Side-chain swaps in a nanobody against a Dyadobacter lipocalin-like protein

The target was a lipocalin-like domain-containing protein from Dyadobacter, possibly a single domain of it, with this sequence: MKKTLFILTFLAFVQCRESRKVDPEPLPEIASIAGKWRVIAYSRASGDSLITDTVTTENAAFYVFRYDGVLVNENGYRPCCLPQNYFLNENFFEAKPLKPVESDPACQYVYCGGCPEMTLTTPTADNLLMETCKGTYTSLVREK

The binder was a nanobody that started as: EVQLVESGGGLVQAGGSLRLSCVASGILSPDAPRAWYRQPPGNERDWVATIAGGNTAYADSVKGRFTVSRDNAKNTLYLQMNSLEPEDTATYYCWDIFMAIWGQGTLVTVSS

Predicted starting complex, target first:
Amino acid sequence: MKKTLFILTFLAFVQCRESRKVDPEPLPEIASIAGKWRVIAYSRASGDSLITDTVTTENAAFYVFRYDGVLVNENGYRPCCLPQNYFLNENFFEAKPLKPVESDPACQYVYCGGCPEMTLTTPTADNLLMETCKGTYTSLVREK
Amino acid sequence: EVQLVESGGGLVQAGGSLRLSCVASGILSPDAPRAWYRQPPGNERDWVATIAGGNTAYADSVKGRFTVSRDNAKNTLYLQMNSLEPEDTATYYCWDIFMAIWGQGTLVTVSS
């Protein structure tokens, strides 16, 4: 009597899960602005008029509001001369980093005697208006 | 229209020198802090130098070889680049720190 041992090798497919670095959900207070934004125009008051200067796509600056509400530039640094706290649609927000952030090295010796407040409004889900000085505006669109 | 316009880029052999210029126009203050950045092919933009008030700062990779300066009467920023190396090959950008606006860039190619 031949004993035939059938070894059924069940290869469990251990799916090597790619370690997906998924950012947490944005804080509710800033969920509407979380993500990447491209500057499209600067505007300023001049007498009773508003002067607008457009920015070409190739020369545009980018800003990112992180899931924790911290504002960074396209290199992940804090920009020079922008406050850590802001008003979003009239609601004050204090951005406290939940992960590390450094200042941009370009900011060495830069003294910001500028405007203390940043006010953000969202006319649409994909449009952001930033006021950093009274009567001075930056218009942004959400980057896809 | 608010603009920063770089010029002076070109092809140079290793060990050579170039001087870049950046002319600012529109509402850009000649006293505003300014910076040079560079973007090597296929890489991110890297900080090179800052001029703010009477002070200058440099990235370690260019310190001693590059000098940033400006002429406020001409609203012009300069970058003097000496002892150029192939690793200095990049598009060089002018940056206004207060207004957060880029220039168009000028290409510097350093051949070995």

Numbering runs sequentially along each chain and follows no antibody scheme. The site on the target took in strand residues such as Tyr42 and Asp53, the area around Asn59 and Ala61, loop residues including Glu74 and Cys81, and the stretch from Asp104 to Tyr111. The nanobody met it with all three CDR loops and part of its framework. All structures and outcomes here were computed, and none was measured in an experiment. Each variant was built on the best design so far, the incumbent, and compared with it.

With Phe98Tyr in CDR3, predicted engagement of the target intensified. Phenylalanine had rested against the target's Cys81. Tyrosine kept that contact and added a hydrogen bond to the backbone of target Tyr111, which probably explains the gain, since the two side chains differ only by a hydroxyl. This variant became the incumbent.

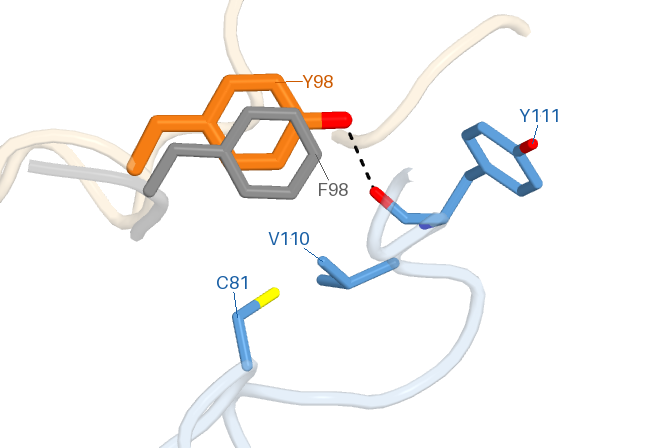
Phe98Tyr, with the old side chain in gray, the new one in orange and target Cys81, Val110 and Tyr111 in blue. In every panel, a dashed line is a polar contact in that particular model; the discussion ignores those that don't recur across predictions.

Benchmarked against the incumbent, the Tyr98Asn variant ranked far lower for predicted binding. Its placement on the target was too uncertain to read contacts from. Asparagine can form hydrogen bonds, but it presumably lacked the reach and surface of tyrosine.

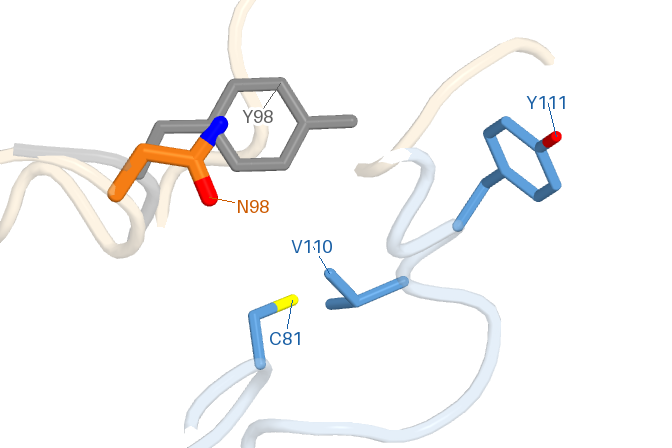
Tyr98Asn beside target Cys81, Val110 and Tyr111.

Met99Tyr, at the next CDR3 position, left the modelled hold on the target tighter. The binder's backbone hydrogen bond to target Tyr42 survived, while the new ring lay against that residue and its hydroxyl bonded to target Asp53. Tyrosine seemed well suited to a patch offering both an aromatic ring and a carboxylate, and the swap was carried forward.

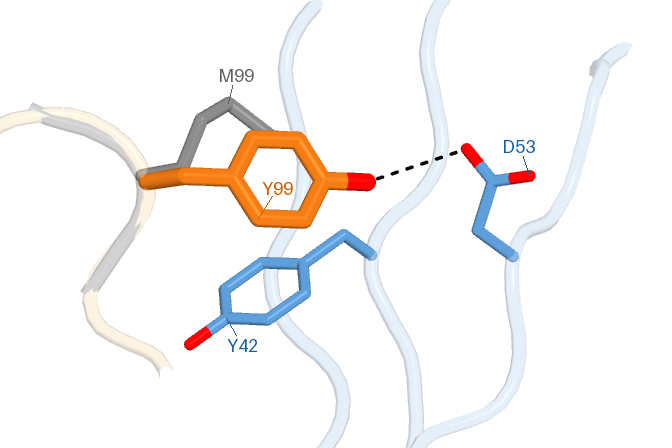
Met99Tyr beside target Tyr42 and Asp53.

Introducing Ala100Gly in CDR3 brought a decline in predicted binding. Alanine's backbone had hydrogen-bonded to target Tyr42, whereas glycine only grazed target Ala61 and Tyr63. Despite some new contacts elsewhere, the binder's framework Arg45 lost its salt bridge to target Glu74 and its bond to Asn75. Glycine may have made the loop too flexible.

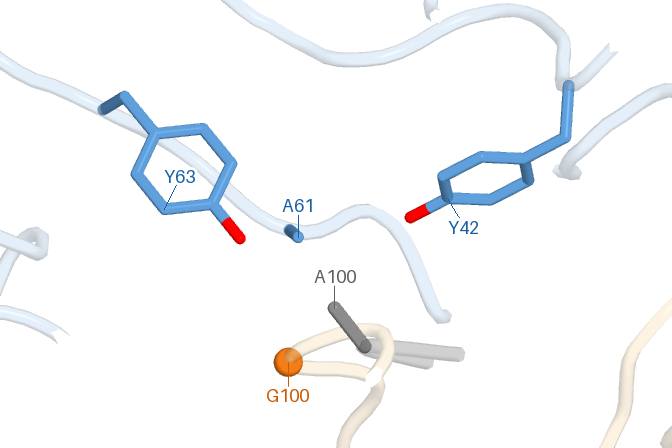
Ala100Gly near target Tyr42, Ala61 and Tyr63.

With Tyr99Gln, computed engagement waned sharply. Glutamine kept the backbone bond to target Tyr42 but lost the ring contact and the bond to target Asp53. The binder also shifted, and its Arg45 salt bridge broke. A flexible polar side chain was apparently a poor substitute for a ring here.

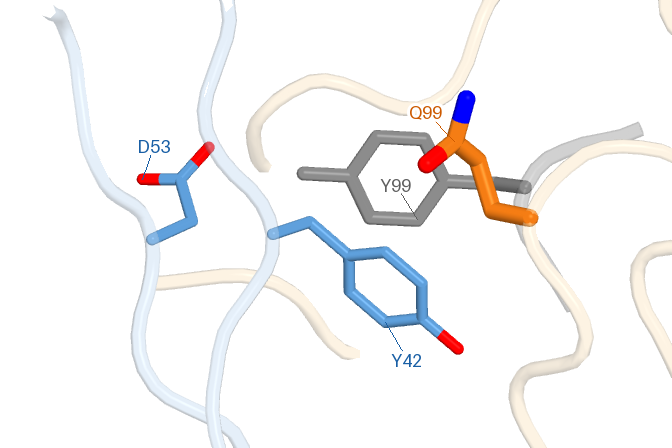
Tyr99Gln beside target Tyr42 and Asp53.

The Thr56Leu variant ranked about level with the incumbent for predicted binding. Both side chains at this CDR2 position merely brushed target Tyr109, so the extra hydrophobic bulk probably had little to bury against. Threonine stayed.

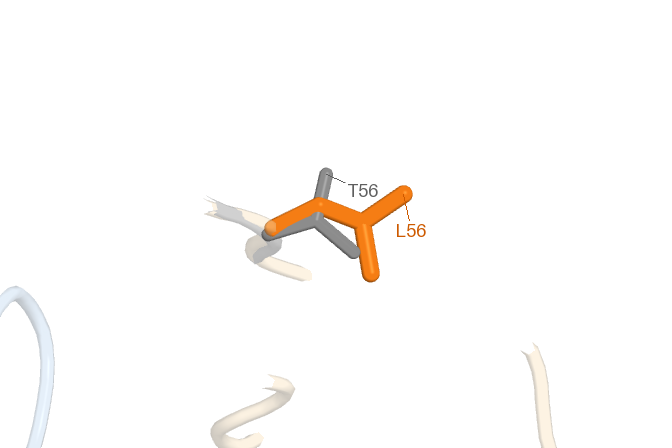
Thr56Leu, with no target residue close enough to be drawn.

Pro33Asp in CDR1 left the predicted hold far looser. Proline had sat against target Val110, while aspartate only skimmed Val110 and Tyr111. Other contacts rearranged, and the binder's Tyr99 lost its bond to target Asp53. Placing a charge beside a hydrophobic valine was a likely cost, as was giving up proline's stiffness.

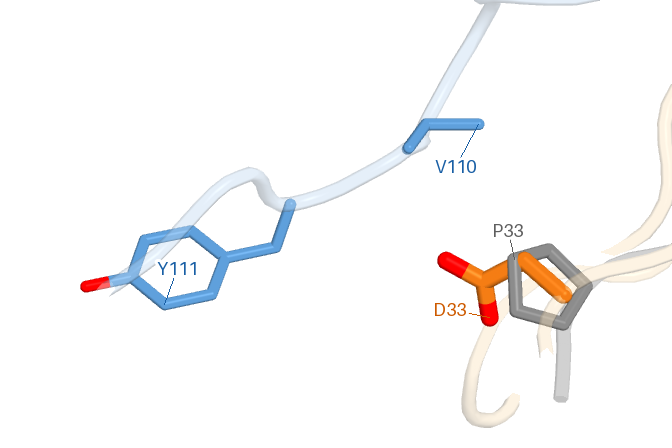
Pro33Asp near target Val110 and Tyr111.

Putting in Tyr98Asp gave a steep decline in modelled binding. Tyrosine had touched target Cys81 and Tyr111 and bonded to the latter's backbone, but aspartate managed only a faint contact with Cys81. It was probably too short, and its charge costly to shield from water.

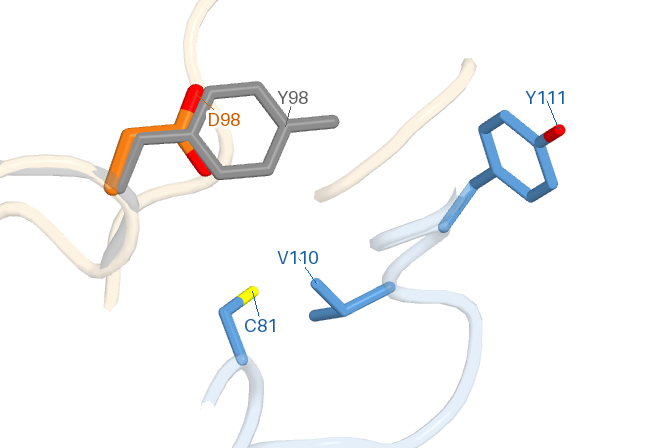
Tyr98Asp beside target Cys81, Val110 and Tyr111.

With Ile27Asn and Ala100Pro together, predicted engagement grew stronger. In CDR1, position 27 traded a contact with target Arg44 for a hydrogen bond to target Asp53. Pro100 kept the backbone bond to target Tyr42 and also nestled against it, perhaps while stiffening CDR3. Elsewhere the binder's Trp102 gained a bond to target Glu74, although its Tyr98 no longer leaned on target Tyr111. Neither swap could be credited alone, and both entered the incumbent.

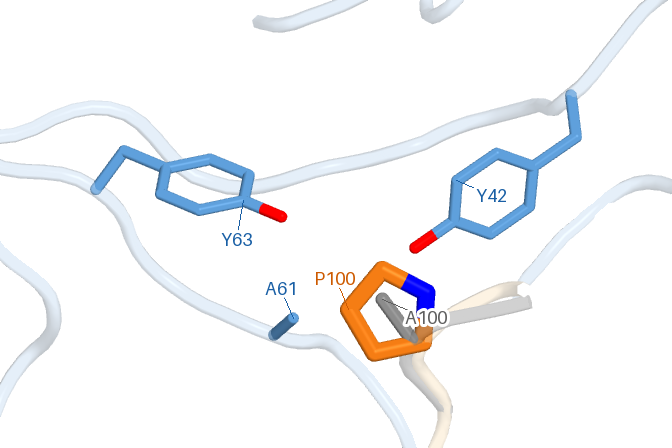
Ala100Pro near target Tyr42, Ala61 and Tyr63.

Against that new incumbent, the variant combining Thr50Asn and Tyr98Phe ranked lower for predicted binding. In CDR2, Asn50 preserved threonine's contacts with target Ala106 and added a bond to the backbone of target Gln108. Phe98 lay against target Val110 but could not bond to Tyr111. Given the earlier comparison of these two rings, the missing hydroxyl was the likelier cause, though the effect of Asn50 was not isolated.

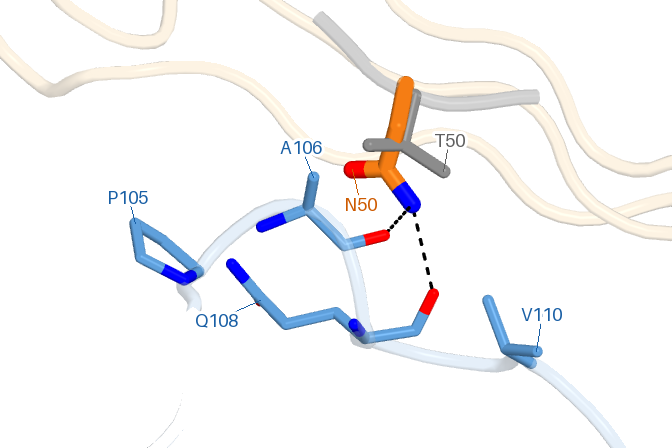
Thr50Asn near target Pro105, Ala106, Gln108 and Val110.

Tyr98Gly loosened the computed hold on the target. The bond to the backbone of target Tyr111 vanished, and glycine made no lasting contact in its place. This again suggested that the tyrosine side chain was doing useful work.

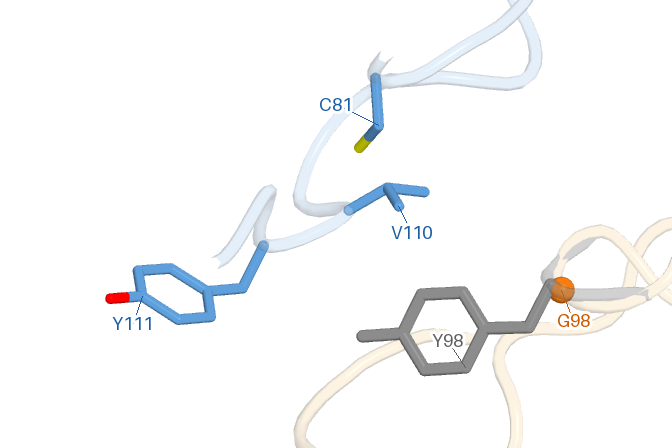
Tyr98Gly beside target Cys81, Val110 and Tyr111.

Introducing Pro100Ser produced a large drop in predicted binding. Serine found a hydrogen bond to target Tyr63 but gave up both of proline's contacts with target Tyr42. The binder's Arg45 salt bridge also went, along with contacts from its Trp95 and Ile101. The new bond apparently could not pay for a less well seated loop.

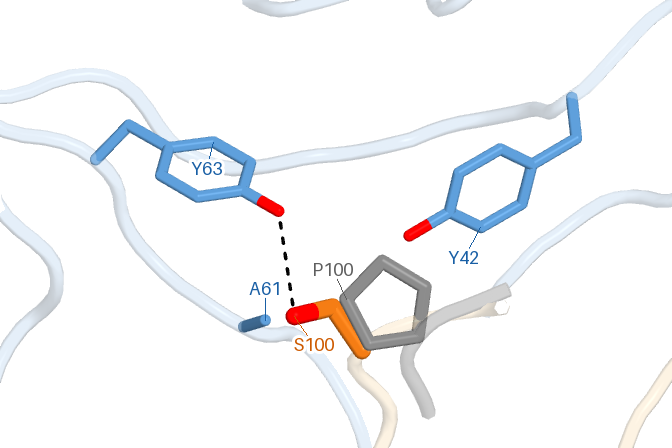
Pro100Ser near target Tyr42, Ala61 and Tyr63.

With Ala57Tyr in CDR2, modelled engagement waned. Alanine had fitted against target Gln108 and Tyr109, and tyrosine kept those contacts while bonding to the backbones of both and of Ala106. That local gain did not explain the outcome. The bulk may have nudged the rest of the interface, since the binder's Ala52, Trp95 and Trp102 lost packing with target Tyr109, Ala61 and Asn59, respectively.

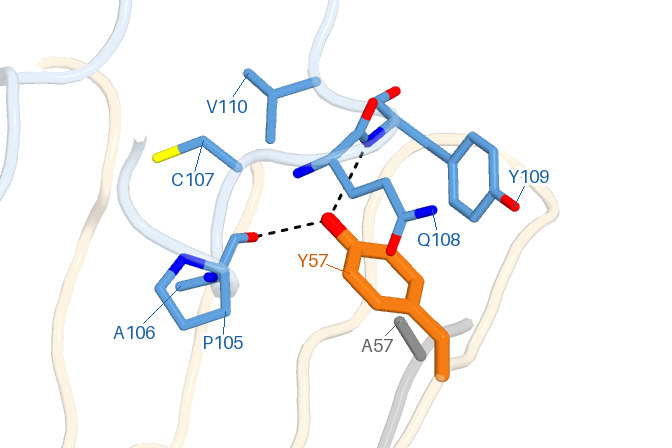
Ala57Tyr along the target stretch from Pro105 to Val110.

Compared with the incumbent, the Pro100Asp variant ranked far lower for predicted binding. Aspartate retained the backbone bond to target Tyr42, touched Ala61 and bonded to Tyr63, but it lacked proline's snug fit against Tyr42. The binder's Trp102 also lost its bond to target Glu74. Partly burying a charge and relaxing the loop were both plausible costs.

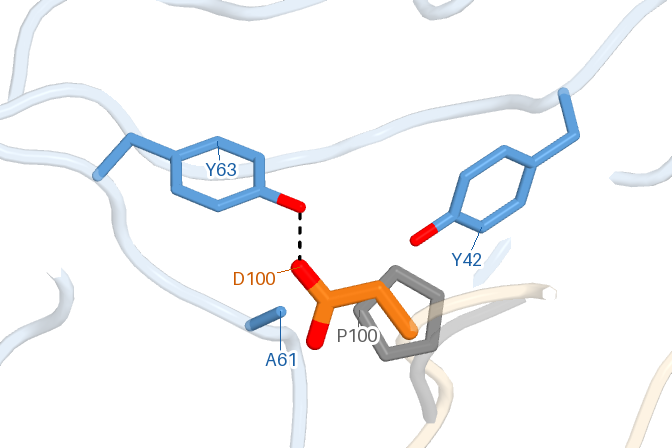
Pro100Asp near target Tyr42, Ala61 and Tyr63.

Tyr99Trp left the expected hold about as it was. Tryptophan covered target Tyr42 and Asp53 as tyrosine had, without the hydrogen bond to Asp53. Either aromatic contact mattered most here or the larger ring made up for the lost bond. The incumbent kept tyrosine.

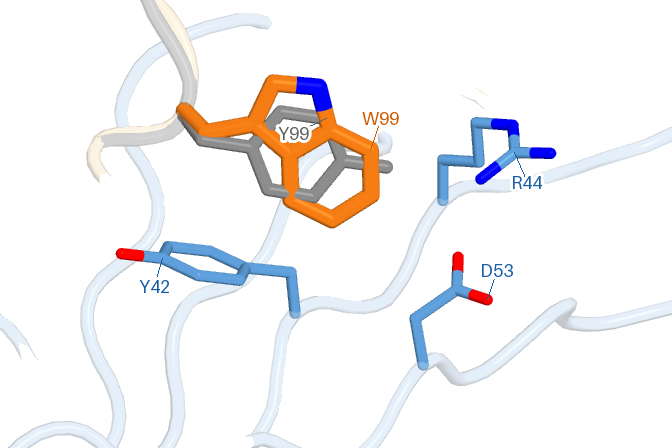
Tyr99Trp beside target Tyr42, Arg44 and Asp53.

Swapping in Tyr98Glu led to a decline in predicted binding. Glutamate found no stable partner, and the salt bridge from binder Arg45 to target Glu74 was lost. A carboxylate cannot donate a hydrogen bond as a hydroxyl can, which may be why it did not take over the link to target Tyr111.

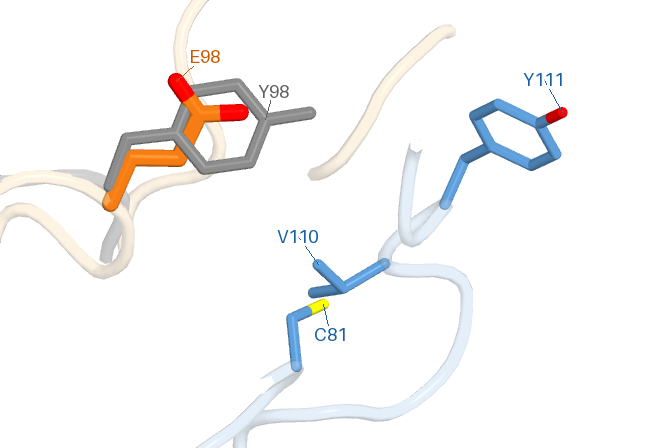
Tyr98Glu beside target Cys81, Val110 and Tyr111.

With Tyr98Asn and Tyr99Met combined, computed engagement weakened. Asn98 touched target Cys81 without bonding to Tyr111, and Met99 engaged target Tyr42 but not Asp53. The binder's Asn27 also lost its bond to target Asp53, and its Arg45 salt bridge broke. Both replacements had fared worse than tyrosine before, so each probably contributed.

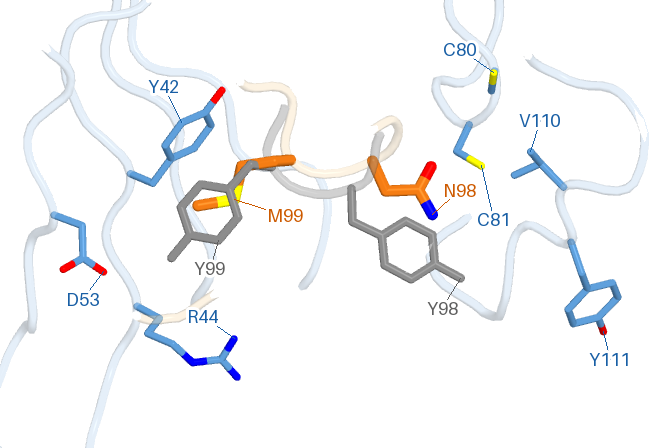
Tyr98Asn and Tyr99Met among target residues including Tyr42, Asp53, Cys81 and Tyr111.

The variant pairing Asn27Ile with Ala57Pro ranked below the incumbent for predicted binding. Pro57 touched target Gln108 and Tyr109 as alanine had. Ile27 replaced the hydrogen bond to target Asp53 with a glancing contact, and the binder's Tyr99 lost its packing there too. That pointed toward position 27, although proline could also have strained CDR2.

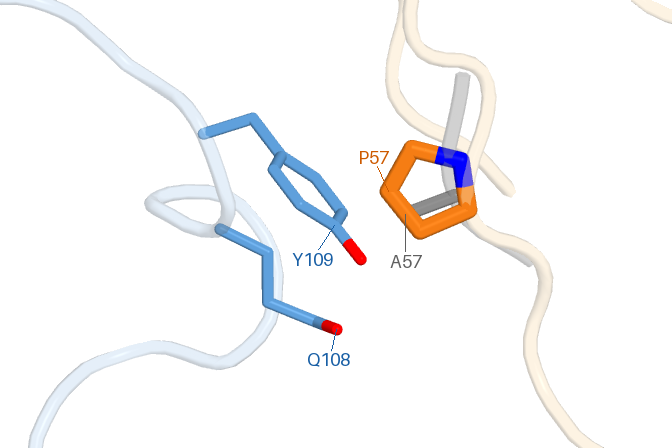
Ala57Pro beside target Gln108 and Tyr109.

The best design overall therefore carried Ile27Asn, Phe98Tyr, Met99Tyr and Ala100Pro. It was predicted to bind far better than the starting nanobody, with a confidently modelled interface, and its sequence was: EVQLVESGGGLVQAGGSLRLSCVASGNLSPDAPRAWYRQPPGNERDWVATIAGGNTAYADSVKGRFTVSRDNAKNTLYLQMNSLEPEDTATYYCWDIYYPIWGQGTLVTVSS

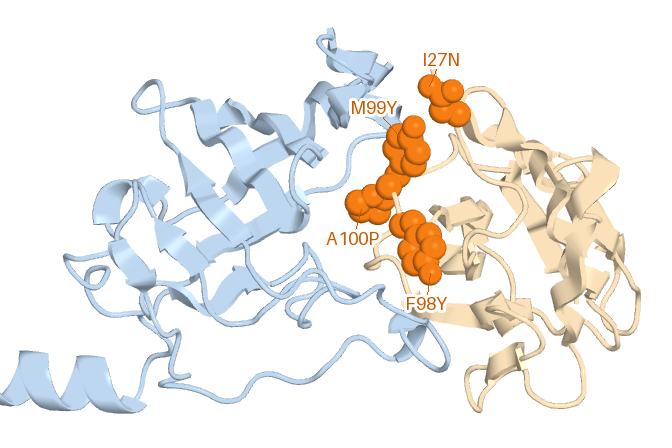
The whole final complex, with the target in pale blue, the binder in pale orange and the side chains that differ from the start as orange spheres.

For this target, the predictions favored a binder anchored by CDR3 positions 98 to 100. Position 98 did best as tyrosine, whose hydroxyl reached the backbone of target Tyr111. Position 99 called for an aromatic ring, tyrosine or tryptophan, against target Tyr42 and Asp53. Proline at 100, resting against target Tyr42, was favored alongside asparagine at 27, which bonded to target Asp53.

Around that core, the predictions favored keeping the binder's Pro33 against target Val110 and a small residue at 57, while position 56 tolerated leucine. The framework took part too, with Tyr37 and Trp47 meeting target Asp104 to Ala106, Trp102 bonding to target Asn59 and Glu74, and Arg45 forming a salt bridge that many poorer variants lost. The changes to avoid were acidic residues at 33, 98 or 100, loss of the ring at 98 or 99, and glycine or serine at 100. Extra hydrogen bonds did not improve predicted binding by themselves, so each swap was best judged by how the whole interface responded.